The binder covered a patch of strands, loops and a little helix on a cupin type-2 domain-containing protein from Bacteroidota. Part of this surface was nonpolar and part polar, with several acidic side chains.

Target sequence: MSSNSFLRLKEDILEKELVPGFNARLIHTDEVTIGHVQAQKGSVLPEHQHPHQQVTNVISGKLSMTVDGKTKICEAGDAVVIPGNTPHSAEALTDCYLIDVFHPVREDYK

Starting antibody Fv: VH: QVQLQESGPELVKPGASVKISCKASGYTFTDYGISWVKQSNGKSLEWIGIIYTYRGTTNYNQKFKGKATLTVDQASSTAYMQLNSLTSEDSAVYYCVRDGDPPEPGFYWGQGTTLTVSS VL: DIVLTQSPSSIYASLGERVTLTCKASQDIKKWVNWFQQKPGKSPKTLIYRANKLDDGVPSRFSGGGSGQDYSLTISSLEFEDIGIYYCLQGLFTPKTFGGGTRLEIK

The predicted pose of the binder on its target:
């Protein structure tokens, strides 16, 4: 984002497919990336790792998260903290709306 | 450039063990998992398992549990696969593979290590 | 384990022909499919990831497609350097599994 402090996600930010079934509108600062993610029911993000620490906030729906081999079903109001370089996977049990926060910036999402 | 350099060919007797190494360079080793793949008869490919290099977490194909043990040495940017109780069925080419991190593109393969188990 | 069935097992084609290889999964793998090329005496090389995305440095004559259980790799105009064995791999389910390969040769 250049110098504009005020964003209307649907008007100002194009949706990008990150992986099959996970579409995001992405906000990048100098320090963080924030993803507003729509996950389609039945979509799976297979196990992977990345150096970025991550907090996944479940805003609506049910998301099965596995972090370092431990699985929990997360619902609205739940958050998942994923330290850097920690293997994790996800399955959307329903349509989900998530807010993902990454530090440092996910340059690979730009 | 990403490079995975495997140890050289091995000729071993049945019942022995072998440890194949995979030295990584050109990237931050702890940022990616390392998978291992067996190629039999010059064609058949089987995924053995993955090790996540920062935490040392492993995920094995059930077929290879007890046969293969995956480890890493972060200081040397090297992954290892130990194969135990070798039989002629273990004769194959073994690849180490840097596993992809979505949304990044696919895999980077080592040159392969030929293992021959002969009586 | 997810079974990937590749067909045909061998293709003999002329230079410049359009060639299509198929990979059928035993269940829906949701586009989590990679395609690899293995030239004689070499390691496999990634061509396509996530069903239809070209890896860096792969010529644009290669393309991938499909969804659900049915996936394909197409070479729009065959070149001599395309000789080798082509594999699909599913990465959605553990264990990851490969197809049996399709051998491509020039007639």

Residues are numbered sequentially along each chain, with H: marking the binder's heavy chain, L: its light chain, and no prefix the target. All structures and binding effects here were computed from models, and none was measured.

At the start, the first two heavy-chain loops lay across Glu47 to Pro51, Asn85 to Pro87, and Asp68. CDR-H3 reached Leu45, His48, Asp108 and Tyr109, while the light chain covered Val19, Pro20 and Val44 to Pro46. Each round applied one or more swaps to the template, the best design up to that point, and was judged against it.

Round 1 combined H:Thr30Ile, H:Asp31Asn and L:Gly91Val, and the prediction was a probable improvement. Position 30 in CDR-H1 bonded to Gln49 and Asn85 through its backbone, which isoleucine preserved. H:Asn31, like the aspartate, hydrogen-bonded to Asn85, rested on Pro51 and made a backbone bond to Gln49. In CDR-L3, valine only grazed Pro46, as glycine had, although neighbouring L:Leu92 now packed against that proline. No single swap could be credited, and all three entered the template.

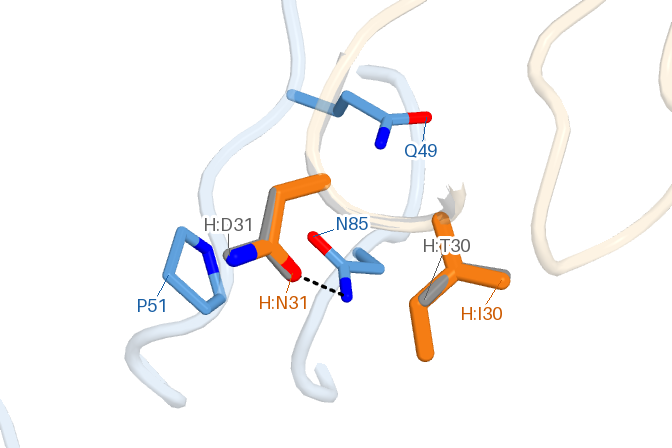
H:Thr30Ile and H:Asp31Asn are shown beside Gln49, Pro51 and Asn85, with old side chains gray, new ones orange and target residues blue. In every panel, a dashed line is a polar contact in that particular model; the text counts only contacts that most of the models share.

In round 2, the computed verdict on H:Tyr52Arg was greatly reduced binding. This CDR-H2 tyrosine had hydrogen-bonded to Glu47 and packed against Glu47, His48, Gln49 and Pro87. Arginine formed a salt bridge with Glu47 but kept only the Pro87 packing. H:Thr57 also lost Asp68 and Pro87, and H:Ile30 its bond to Asn85. A complementary charge apparently could not replace a broad, rigid ring.

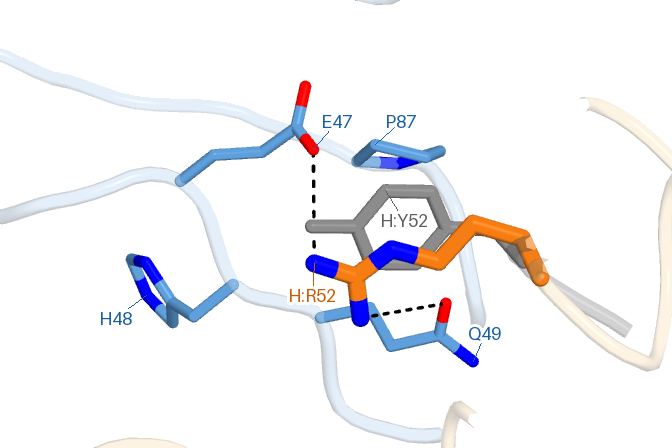
H:Tyr52Arg is shown with Glu47, His48, Gln49 and Pro87.

The H:Tyr52Gln variant of round 3 was predicted to engage the target far less strongly than the template did. Glutamine can form hydrogen bonds but has no aromatic face to lay against the Glu47 to Gln49 stretch. The model found no reliable placement for the binder, so new contacts could not be assigned.

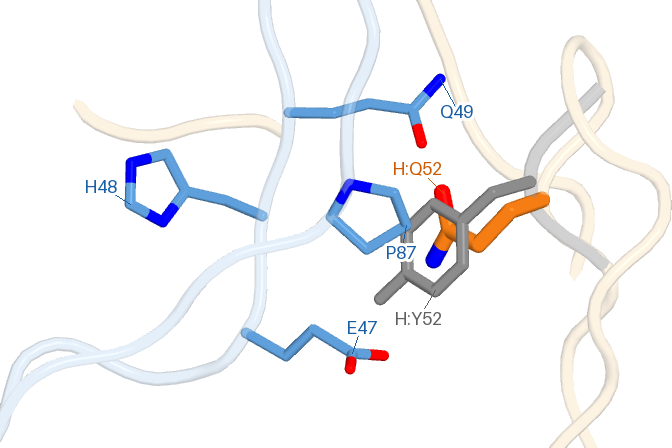
H:Tyr52Gln appears alongside Glu47, His48, Gln49 and Pro87.

With H:Asn31Leu applied in round 4, predicted binding fell sharply. Leucine retained the Pro51 packing and the backbone bond to Gln49, but its hydrocarbon side chain could not hydrogen-bond to Asn85. H:Ile30 lost Asn85 too, and the light chain traded a bond from L:Lys30 to the Gly42 backbone for one from L:Arg50 to the Leu18 backbone. Since aspartate and asparagine had both bonded to Asn85, a polar tip probably mattered here.

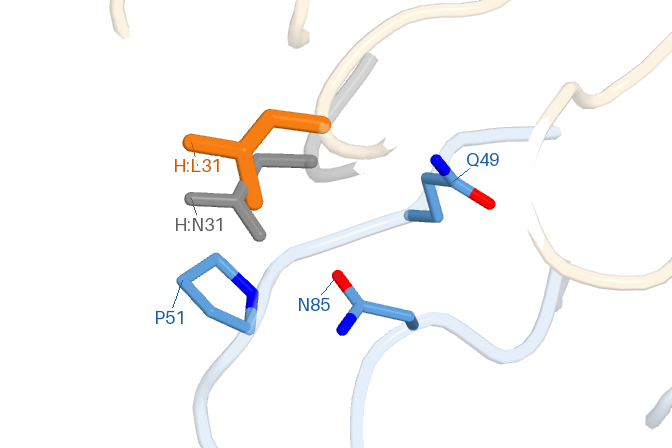
H:Asn31Leu is drawn with Gln49, Pro51 and Asn85.

The H:Tyr52Leu variant, modelled with the target in round 5, was seemingly a much weaker binder. No dependable binding arrangement emerged. Leucine offered nonpolar bulk without a flat ring or a hydroxyl for Glu47, which suggested that hydrophobicity alone was insufficient.

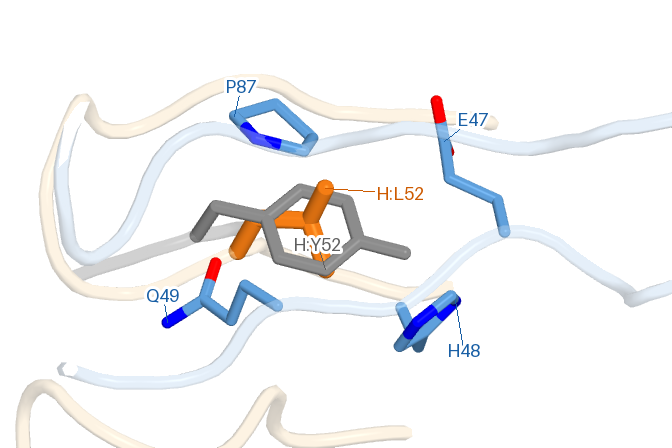
H:Tyr52Leu is shown near Glu47, His48, Gln49 and Pro87.

Round 6 brought together H:Arg55Phe, H:Glu104Gln and L:Trp32Met, giving a severely impaired binder by prediction. In the template, H:Arg55 of CDR-H2 formed a salt bridge with Asp68, and H:Glu104 of CDR-H3 sat near the like-charged Asp108. L:Trp32 of CDR-L1 covered Val19, Pro20, Leu45 and Pro46 and bonded to the Val44 backbone. The variant could not be placed with confidence. Losing the broad indole was a plausible cause, but the three effects could not be separated.

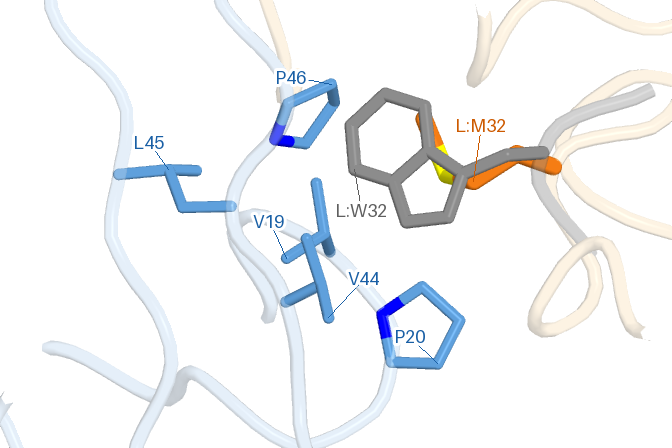
L:Trp32Met is shown with Val19, Pro20, Val44, Leu45 and Pro46.

Round 7 tested H:Gly33Ala, a probable gain in predicted binding. Both residues barely reached Gln49 from CDR-H1, so the visible changes lay elsewhere. H:Thr53 gained a backbone bond to Gln49 and L:Arg50 packed on Pro20, while H:Arg55 lost its packing on Asp68 but kept the salt bridge. Alanine restricts the backbone more than glycine does and may have steadied the loop with little added bulk. It joined the template.

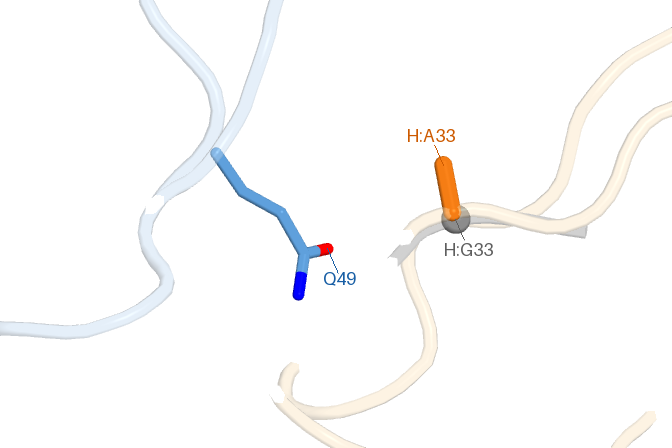
H:Gly33Ala is drawn next to Gln49.

In round 8, the modelled verdict on H:Tyr32Asp, H:Tyr52His and H:Arg55Tyr together was much weaker binding. H:Tyr32 had only brushed Gln49, whereas H:Arg55 engaged Asp68, Thr86 and Pro87. H:Tyr52 by now bonded to both the side chain and backbone of Glu47. The model gave no trustworthy complex. The shorter histidine was a natural suspect given the earlier swaps at position 52, although it was not tested alone.

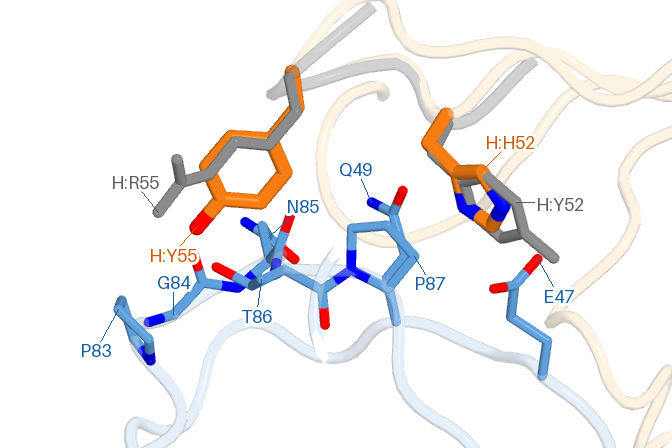
H:Arg55Tyr and H:Tyr52His are overlaid on the earlier design's pose, near Glu47, Gln49 and Pro83 to Pro87.

The H:Asp101Glu variant of round 9 was expected to engage the target about as strongly as the template did. The CDR-H3 aspartate had packed on His50 and formed a salt bridge with Arg106, but it also lay close to Asp108. The longer glutamate gave up all of this and merely skimmed His48 and Gln49. The lost attraction and the relieved repulsion may have roughly cancelled, and aspartate stayed.

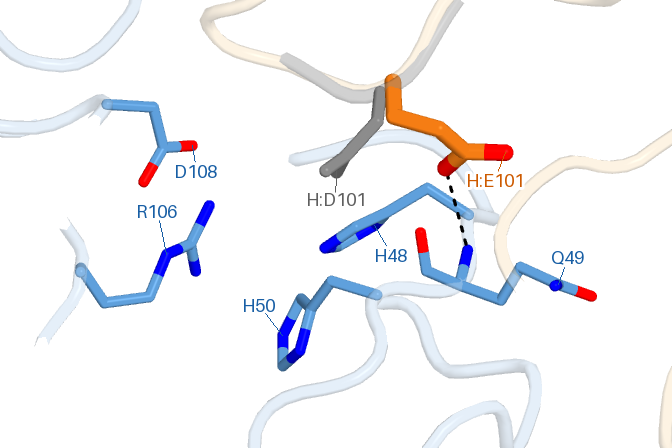
H:Asp101Glu is shown among His48, Gln49, His50, Arg106 and Asp108.

With L:Lys31Ser applied in round 10, predicted binding was maintained. The CDR-L1 lysine had rested against Pro20, which the short serine hardly reached. That contact apparently contributed little, but the swap offered no gain and was not kept.

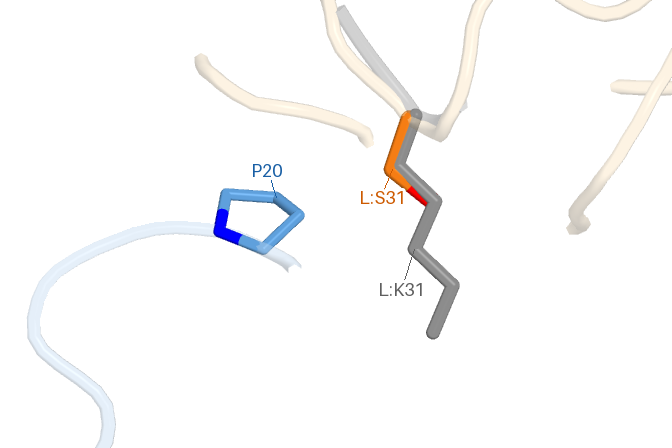
L:Lys31Ser appears beside Pro20.

In round 11, the modelled H:Ile30Val variant was seemingly no different as a binder. Valine made the same backbone bonds to Gln49 and Asn85 as isoleucine and threonine had. All three are branched at the beta carbon, and the main chain appeared to do the work. Isoleucine remained.

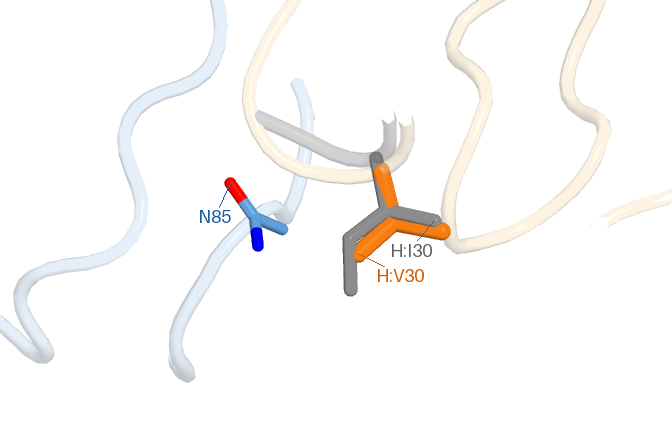
H:Ile30Val is drawn with Asn85.

Round 12 made H:Arg55Tyr alone and yielded an equivalent binder by prediction. Tyrosine gave up the Asp68 salt bridge, the Thr86 hydrogen bond and the Pro87 contact, and packed on Asn85 and Thr86. Ring packing may have compensated for the lost polar interactions. The template kept arginine, and the result pointed toward the other two swaps as the source of the loss in round 8.

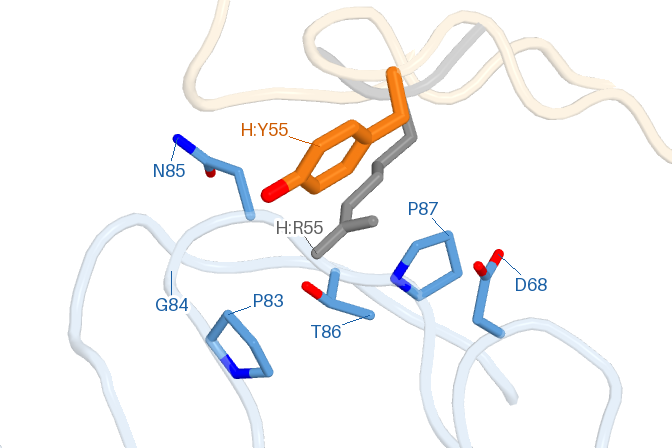
H:Arg55Tyr is shown with Asp68 and the Pro83 to Pro87 loop.

Round 13 introduced H:Tyr54Asp, and the prediction was a probable large impairment. Both side chains packed on Asn85 from CDR-H2, so the local contacts did not explain the drop. Elsewhere, H:Ile30 lost its backbone bond to Asn85, H:Thr53 its bond to Gln49, and L:Arg50 its packing on Val19. Replacing a ring with a small charged group that is costly to shield from water may have unsettled the wider fit.

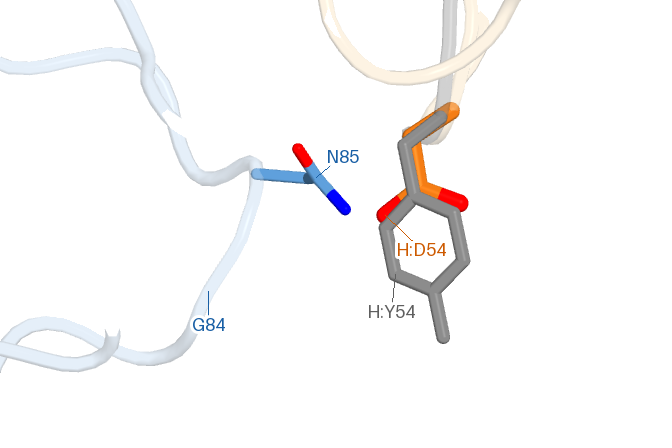
H:Tyr54Asp is shown beside Gly84 and Asn85.

In round 14, the computed verdict on H:Tyr52Ser was heavily reduced binding. Serine bonded to Gln49 and touched Pro87, but both bonds to Glu47 and the packing along Glu47 to Gln49 disappeared. The same three outlying contacts were lost as in round 13. A hydroxyl seemed to be of little use without the ring that carried it out to Glu47.

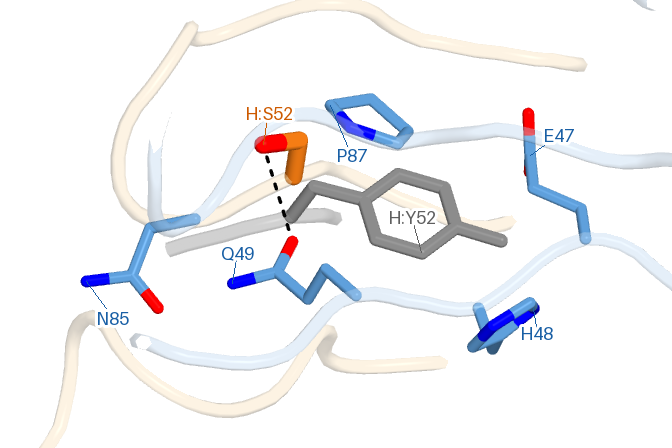
H:Tyr52Ser is drawn with Glu47, His48, Gln49, Asn85 and Pro87.

The H:Ala33Val variant of round 15 was predicted to engage the target less strongly than the template did. Valine packed on Gln49, which alanine had only grazed, but the H:Thr53 bond to Gln49 and the H:Asp101 salt bridge to Arg106 were lost. The site probably had room for one methyl group, while a branched side chain crowded its neighbours.

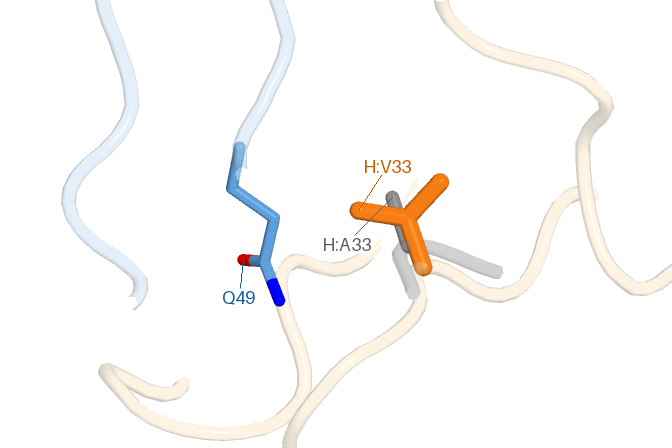
H:Ala33Val appears next to Gln49.

With H:Asp101Ser applied in round 16, predicted binding was enhanced. Serine gave up the His50 packing and the Arg106 salt bridge, escaped the repulsion from Asp108, and hydrogen-bonded to the Gln49 backbone. H:Asn31 meanwhile lost its own backbone bond to Gln49. Glutamate had shed the same aspartate contacts without benefit, so the advantage probably came from the new bond and the small, neutral side chain. Serine was carried into the template.

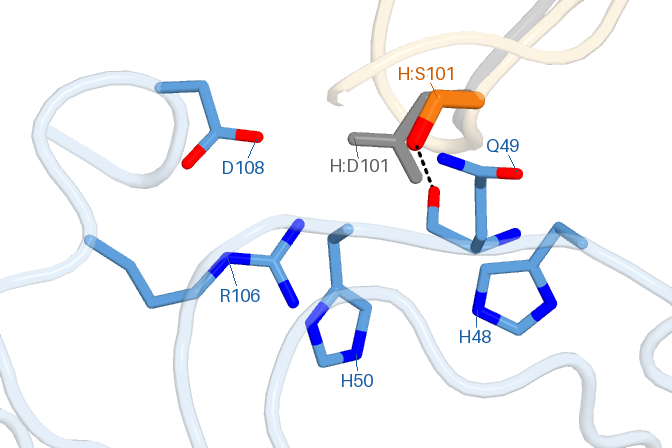
H:Asp101Ser is shown among His48, Gln49, His50, Arg106 and Asp108.

In round 17, the modelled H:Arg55Lys variant seemed to bind much as the template did. Lysine preserved the Asp68 salt bridge and packed on Thr86 and Pro87, although H:Thr57 lost its hydrogen bond to Asp68. Arginine, lysine and tyrosine all lay against Thr86, suggesting that this reach mattered more than charge. Arginine was retained.

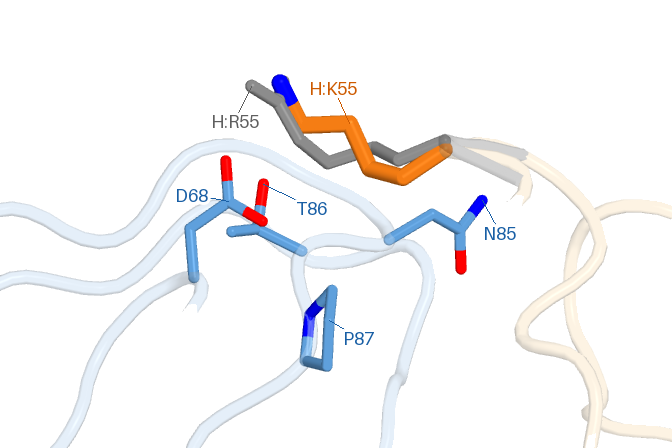
H:Arg55Lys is drawn with Asp68, Asn85, Thr86 and Pro87.

Round 18 tried L:Thr94Tyr, which was predicted to be an equivalent binder. The CDR-L3 threonine had made no consistent contact, whereas tyrosine packed on Glu47 and hydrogen-bonded to it. H:Asn31 also regained its bond to Gln49, and L:Leu92 packed on Pro46. The contacts did not explain why these additions brought no benefit, and the swap was not adopted.

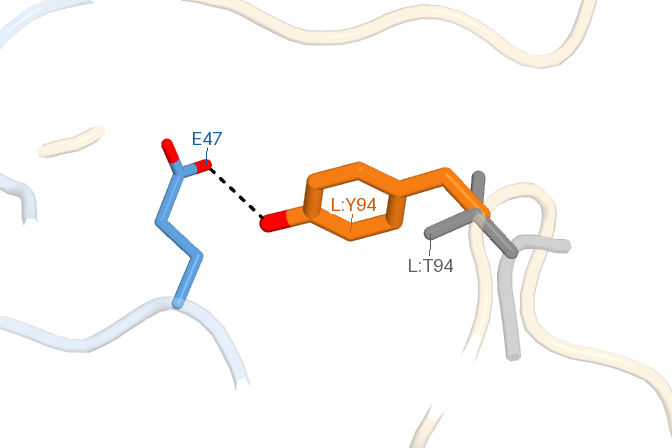
L:Thr94Tyr is shown beside Glu47.

The best design was therefore the template from round 16, carrying H:Thr30Ile, H:Asp31Asn, H:Gly33Ala, H:Asp101Ser and L:Gly91Val. Its interface was modelled with confidence, and it was predicted to bind far better than the starting antibody.

Final sequence: VH: QVQLQESGPELVKPGASVKISCKASGYTFINYAISWVKQSNGKSLEWIGIIYTYRGTTNYNQKFKGKATLTVDQASSTAYMQLNSLTSEDSAVYYCVRDGSPPEPGFYWGQGTTLTVSS VL: DIVLTQSPSSIYASLGERVTLTCKASQDIKKWVNWFQQKPGKSPKTLIYRANKLDDGVPSRFSGGGSGQDYSLTISSLEFEDIGIYYCLQVLFTPKTFGGGTRLEIK

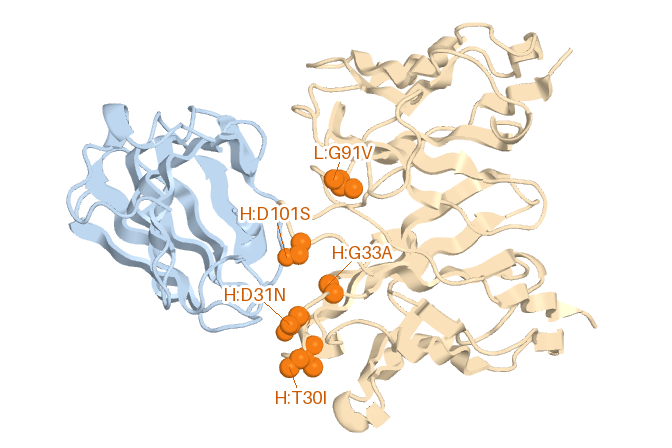
The whole final complex is shown with the target pale blue, the binder pale orange and the side chains that differ from the start as orange spheres.

For this target, the predictions favored a binder anchored on the Glu47 to Gln49 and Asn85 to Pro87 loops. H:Tyr52 spanned the two, and no replacement tried matched its combination of ring and hydroxyl. They also favored tyrosine over aspartate at H:54 and a short polar side chain at H:31 to bond with Asn85. Around Gln49 they preferred small residues, with alanine at H:33 and a neutral serine at H:101. L:Trp32 covered the nonpolar patch of Val19, Pro20, Leu45 and Pro46 and seemed worth preserving, although it was never changed alone.

The models allowed more freedom at H:30, H:55, L:31 and L:94. They disfavored removing the rings at H:52 and H:54, placing leucine at H:31, and crowding H:33. An added salt bridge or hydrogen bond did not by itself ensure better predicted binding, least of all when it came at the cost of the fit around Gln49 and Asn85.